Our starting design is a nanobody modelled against a DUF7662 domain-containing protein from a Dehalococcoidia bacterium. Every structure and binding effect here is computed, not measured.

The target: MEINCLVCGKAIEIPQFIDTDNYDGQINCPACKSLLQVRLFGSKLRRYEVVERGAVAAESNPGQVVGGEIDVESIARYNPLRDYLATYRAAQLNMTFEHIEHIIEAKLETAAYTFKSWWENDRENPQAIAWLEAGWEVEDVDMQRRGVVFKRAKTRQPHS

The starting nanobody: QVQLQESGGGSVQPGGSLTLSCAASGYTSSIVEMGWFRQAPGKENEGVAAISLITGAKTYADSVKGRFTISRDNAKDTVYLRMNSLKPEDTAIYYCASVSEEDIENGVFQYWGQGTQVTVSS

Backbone model:
Amino acid sequence: MEINCLVCGKAIEIPQFIDTDNYDGQINCPACKSLLQVRLFGSKLRRYEVVERGAVAAESNPGQVVGGEIDVESIARYNPLRDYLATYRAAQLNMTFEHIEHIIEAKLETAAYTFKSWWENDRENPQAIAWLEAGWEVEDVDMQRRGVVFKRAKTRQPHS
Amino acid sequence: QVQLQESGGGSVQPGGSLTLSCAASGYTSSIVEMGWFRQAPGKENEGVAAISLITGAKTYADSVKGRFTISRDNAKDTVYLRMNSLKPEDTAIYYCASVSEEDIENGVFQYWGQGTQVTVSS
Repeated sequence: MEINCLVCGKAIEIPQFIDTDNYDGQINCPACKSLLQVRLFGSKLRRYEVVERGAVAAESNPGQVVGGEIDVESIARYNPLRDYLATYRAAQLNMTFEHIEHIIEAKLETAAYTFKSWWENDRENPQAIAWLEAGWEVEDVDMQRRGVVFKRAKTRQPHS
Repeated sequence: QVQLQESGGGSVQPGGSLTLSCAASGYTSSIVEMGWFRQAPGKENEGVAAISLITGAKTYADSVKGRFTISRDNAKDTVYLRMNSLKPEDTAIYYCASVSEEDIENGVFQYWGQGTQVTVSS
């Protein structure tokens, strides 16, 4: 069983001697030496908190999850889609909403199924930031078939 | 369950403004999205605006972009629709709708208010 460190983000393999069915205790991150409170029940993580930060990894760069109540970055929700699109080489990619949900490991917002404009290339929206940063634009969306067409963005700046 | 109550509808001249409110009650802690829909006479129900309470993303129908603004009250389970530069084609019954976390798999807005009339005429 693996969990991600709340301080440095690196994977922590739960030691084999820990009973993942019923455990309440503290684990050190082997990378950053932070102390983490862990409650495991039924092989699920029920409670997870930072007890004490290790000095080294507290200075780690982007993607760091800060202790206390964690505010999930709305942009970070779509990072897996950004990364998927950034590695794809074709000029066009057709995806279903369900395929995108599989990539991000979460349901799309209901507005994605309801409003065609949810799919617009608007940098004020977290989902659009993801595909635009990957170098793609939504070309078309079929709300009935639940499909979206991505095309590579072509940068033209006649007034640069 | 969730109950939604719209208010703020009325009659205005073309170019006028109105602000609609939607107050949610009941099991509001599980609400993850809220939106506004409208139905004009002889037309199907259409989405107007939506806001995600998870991501803060705001979505608008093309016909209202730049004229309408959806917002929420951080301290209350209330969303607003500020409608500026109103046109006769904005005349409709406006409905508030919401989605709770347990129903997000359905891909539809589940809870609906009773509607409030907006009329734009000279």

Residues are numbered sequentially along each chain, without an antibody scheme. All three CDR loops and part of the framework gather around the target's stretch from K107 to W118. CDR1 hydrogen-bonds to its backbone, CDR2 meets target E109 and F115, and CDR3 covers target K107 and T110.

Binder S52, in CDR2, hydrogen-bonds to target E109, while V108, in CDR3, grazes target T110. With S52->K and V108->N, is predicted binding better, worse or the same? Far worse, so the start remains the template, our best design so far. No reliable pose emerges. Lysine may crowd the interface, but either edit could be responsible.

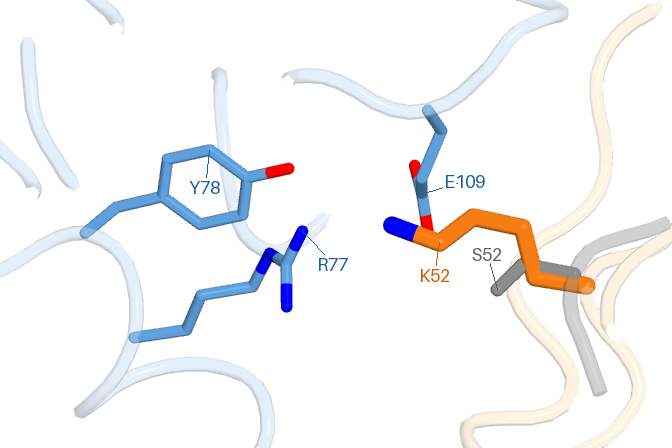
S52->K is overlaid on the template's pose, with the old side chain gray, the new one orange, and target R77, Y78 and E109 blue. These views use one predicted model apiece and draw its polar contacts as dashes; the text goes by what most predictions agree on, which may be fewer bonds.

Binder T55, also in CDR2, rests on target S74 and hydrogen-bonds to E109. What would you anticipate from T55->K? The prediction is a decline, with no dependable pose. Perhaps target R77, close by, makes a positive charge unwelcome.

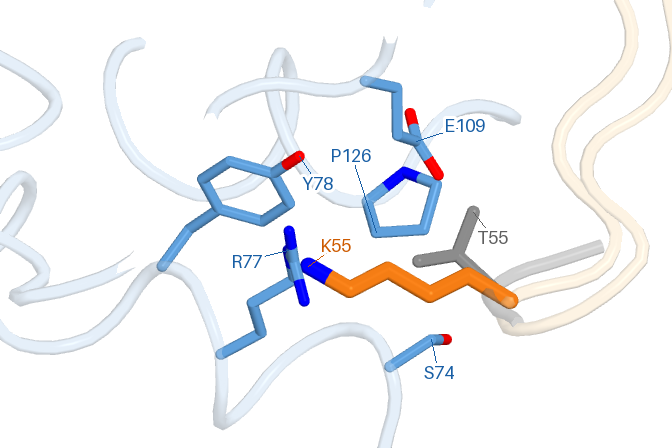
T55->K is overlaid on the template's pose near target S74, R77 and E109.

In CDR1, E33 lies against target E109 and T110, hydrogen-bonding to the T110 side chain and the backbone of T110 and A111. In CDR3, I104 touches target K107. Do E33->N and I104->V make the design bind more or less avidly? Far less avidly, as modelled. Its placement is uncertain, but the shorter, neutral asparagine probably cannot replace glutamate's backbone bonds.

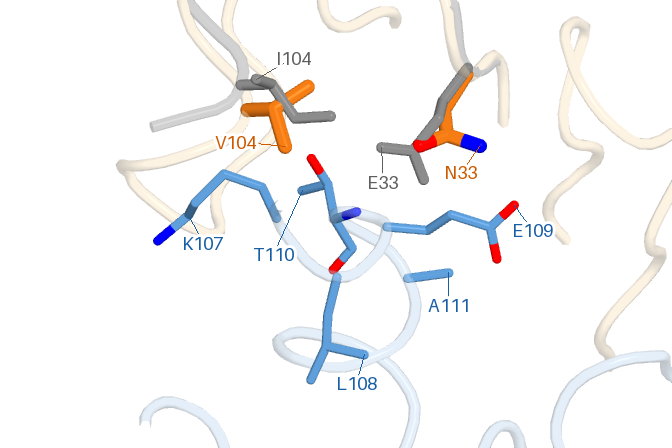
E33->N and I104->V are overlaid on the template's pose along target K107 to A111.

Take S52->K alone, replacing the serine that bonds to target E109. Better, worse or the same? Far worse, by prediction, again without a settled pose. This edit is enough to do the damage, which suggests that fit matters more here than an opposite charge.

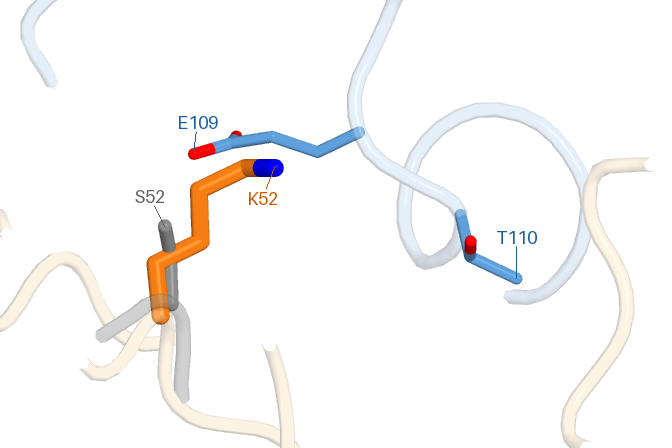
S52->K is overlaid on the template's pose beside target E109 and T110.

Binder T59, in CDR2, sits against target F115, S117 and W118. What would you expect from T59->D together with S52->D, facing target E109? A large computed decline. No trustworthy pose results, but one carboxylate could repel E109, and the other would be costly to bury against aromatic rings.

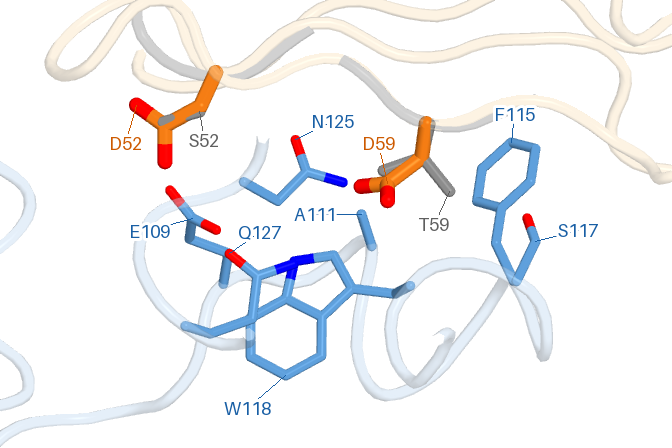
T59->D and S52->D are overlaid on the template's pose near target E109, F115 and W118.

S52->A removes the hydroxyl that meets target E109, and V99->I enlarges a CDR3 residue resting on target T110. More avid binding, or less? Less, the prediction says, and the pose is unresolved. A lost polar contact or crowding at T110 could each explain it.

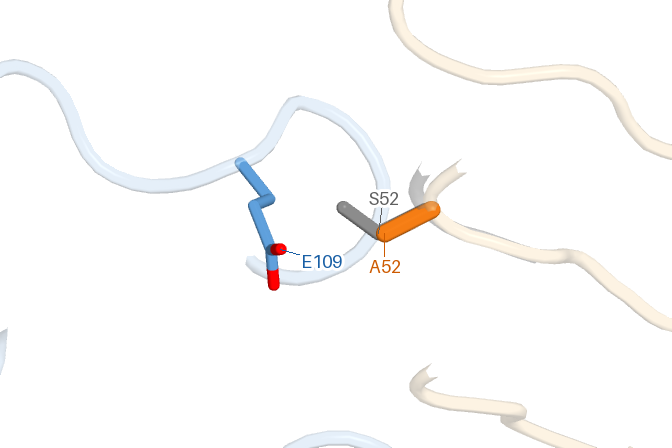
S52->A is overlaid on the template's pose beside target E109.

Binder E33 holds the target's backbone, I104 touches target K107, and F109, in CDR3, covers target T110 and T114. How does a design with E33->W, I104->V and F109->V compare? It is predicted to be far worse, with no clear placement. Tryptophan cannot accept glutamate's hydrogen bonds and valine covers less than phenylalanine, so several losses may add up.

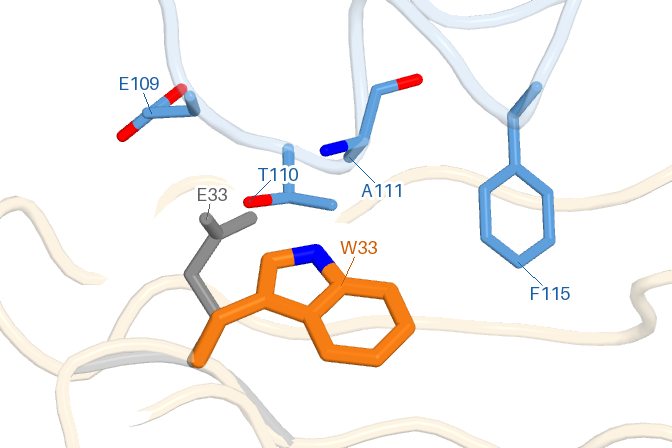
E33->W is overlaid on the template's pose near target E109, T110 and A111.

Binder S52 and T55 both bond to target E109, and I104 meets target K107. What might S52->A, T55->R and I104->W bring? A predicted decline. Without a reliable pose we can only guess, though arginine at 55 may share lysine's difficulty near target R77.

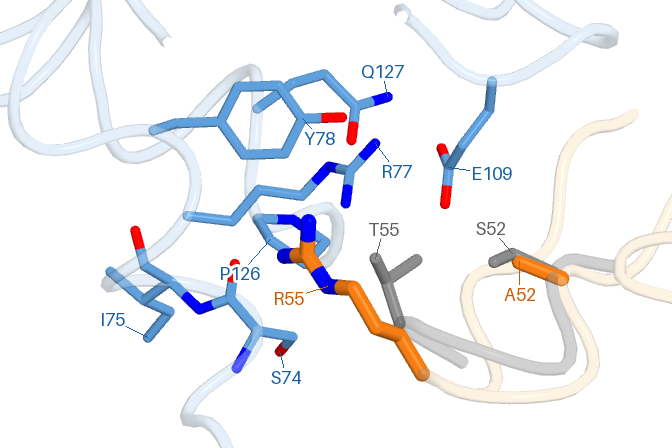
T55->R and S52->A are overlaid on the template's pose near target S74, R77 and E109.

In CDR2, A50 touches target F115 and I54 brushes target R77, while in CDR3, E105 leans on target K107. Would A50->G, I54->L and E105->R give tighter or looser binding? Looser, as computed, with the pose in doubt. Arginine may repel K107, and glycine leaves no side chain to meet F115.

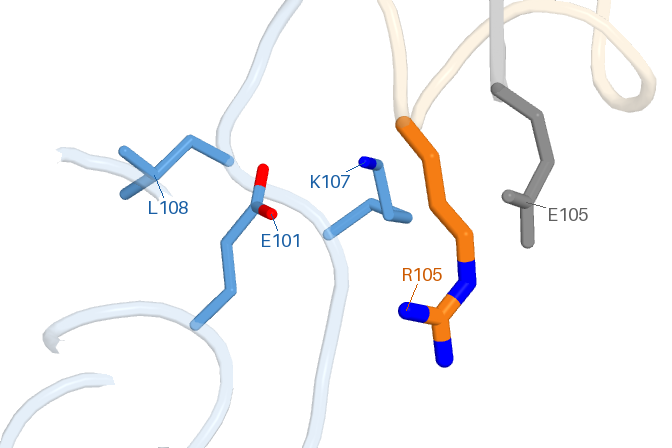
E105->R is overlaid on the template's pose near target E101, K107 and L108.

Suppose A50->I enlarges that alanine against target F115. Better, worse or the same? About the same in predicted binding, so the template stays. The pose shifts, and isoleucine reaches target A111 and T114 as well as F115. Binder A61 and N106 gain contacts while F37, E105 and F109 lose some, so the changes plausibly cancel.

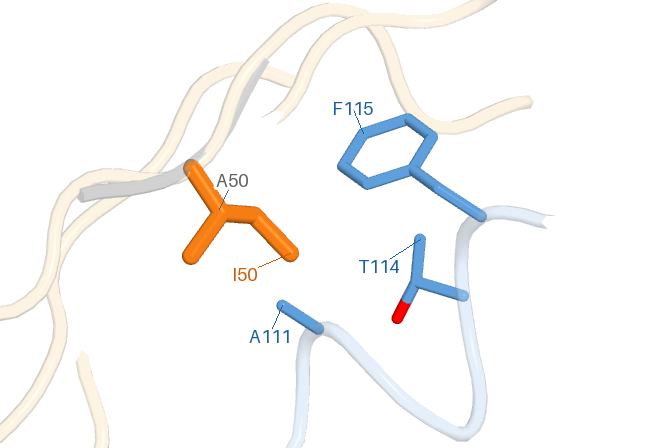
A50->I is shown near target A111, T114 and F115, with the old binder overlaid on the new pose.

Binder T55 touches target S74 and bonds to E109, while G107, in CDR3, only skims target T110, Y113 and T114. What would you anticipate from T55->I with G107->H? A predicted improvement, and this design becomes the template. Isoleucine lies against target S74 and R77, and histidine against Y113 and R146. The shifted pose gives up both CDR2 hydrogen bonds to E109, so neither is indispensable. Added packing probably outweighs them, though we cannot credit either edit alone.

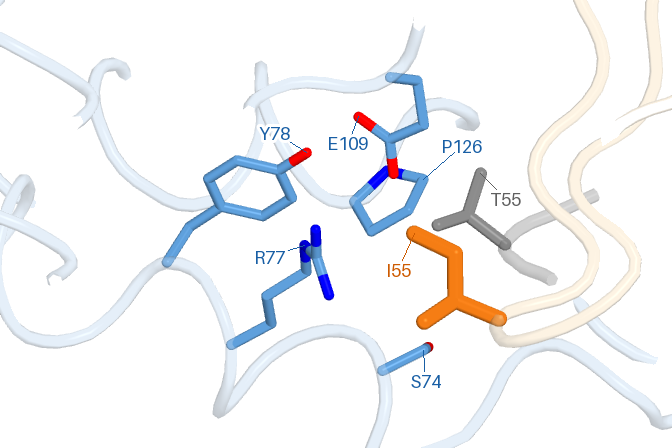
T55->I is shown with target S74, R77 and E109.

In this template, A50 touches target F115 and E105 forms a salt bridge with target K107. With A50->V and E105->W, is binding more or less avid? Less avid, by prediction. Valine keeps F115 and adds target A111, but tryptophan finds no lasting contact. Since a larger residue at 50 is tolerated in the starting design, the lost salt bridge is the likelier cause.

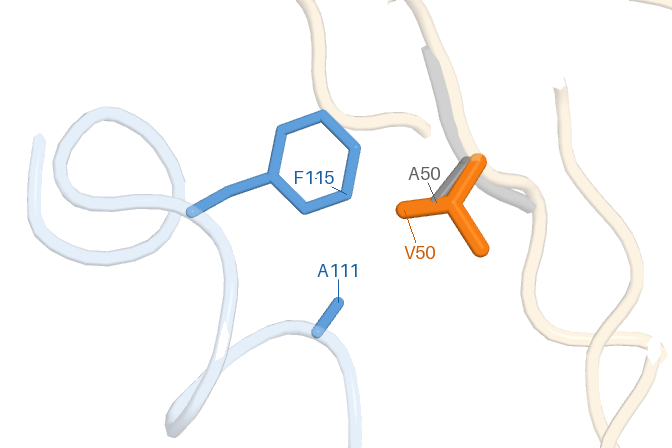
A50->V is shown beside target A111 and F115, with the old binder overlaid on the new pose.

Binder A57, in CDR2, rests on target P126. Is A57->V better, worse or the same? Better, as modelled, and the edit joins the template. Valine still meets P126, while the pose shifts and binder E33 loses its bond to the side chain of target T110. The contacts offer no clear explanation, though valine may fill the space more fully.

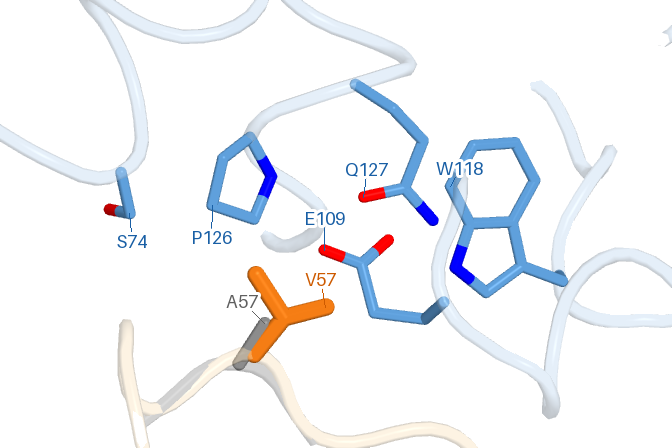
A57->V is shown near target E109, W118 and P126, with the old binder overlaid on the new pose.

Binder I31, in CDR1, has no stable target contact, and T59 sits on target F115 and W118. What would you expect from I31->Y and T59->I? A computed decline. Tyrosine finds no steady partner, isoleucine adds target S117, and in the shifted pose binder E33 regains its bond to T110. Those gains do not explain the result.

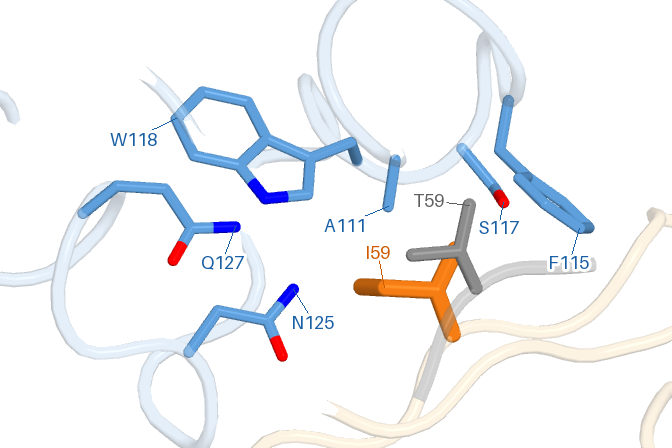
T59->I is shown with target F115, S117 and W118.

Binder I54 now touches target R46, S100 in CDR3 has no lasting contact, and I104 meets target K107. Do I54->T, S100->L and I104->E give more or less avid binding? More avid, the prediction says, and all three are kept. Threonine just grazes target E73, leucine has no steady partner, and glutamate stays against K107. As the pose shifts, binder V57 moves from target P126 to E109, and E105 stops packing against K107. Glutamate may suit that lysine's charge, but no design isolates it.

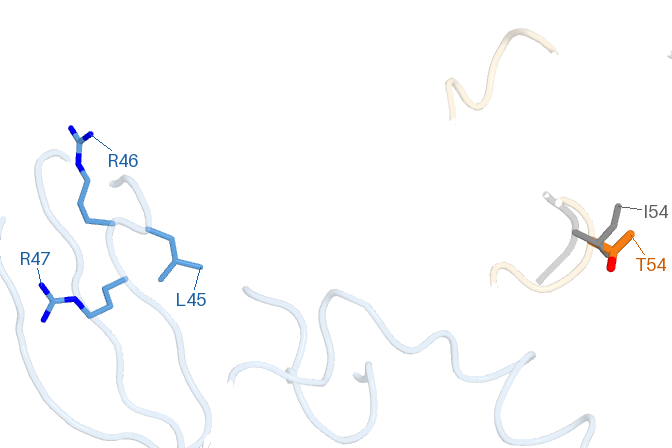
I54->T is shown with target L45, R46 and R47.

That design is the best overall, predicted to bind far better than the start. It carries I54->T, T55->I, A57->V, S100->L, I104->E and G107->H.

Its sequence: QVQLQESGGGSVQPGGSLTLSCAASGYTSSIVEMGWFRQAPGKENEGVAAISLTIGVKTYADSVKGRFTISRDNAKDTVYLRMNSLKPEDTAIYYCASVLEEDEENHVFQYWGQGTQVTVSS

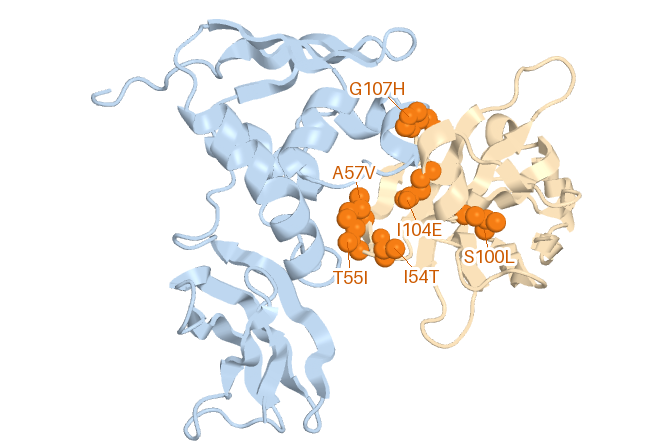
The final complex shows the target in pale blue and the binder in pale orange, with side chains that differ from the start as orange spheres.

So what does this target want? The predictions favor glutamate at binder position 33, bonding to the backbone of target T110 and A111, with binder F37, V99 and F109 covering the target's T110 and T114. They favor branched hydrophobic residues at 55 and 57, threonine at 59 against target F115 and W118, and histidine at 107 against Y113 and R146. Alanine suffices at 50. Acidic residues at 104 and 105 appear to suit target K107, although the evidence for these, as for isoleucine at 55, threonine at 59 and histidine at 107, comes from combined edits. In the framework, Y60 keeps a backbone bond to target S117, and K65 a salt bridge to E120.

The predictions disfavor lysine at 52 or 55 and, less certainly, replacing E33, shrinking F109, or putting aspartate at 52 and 59.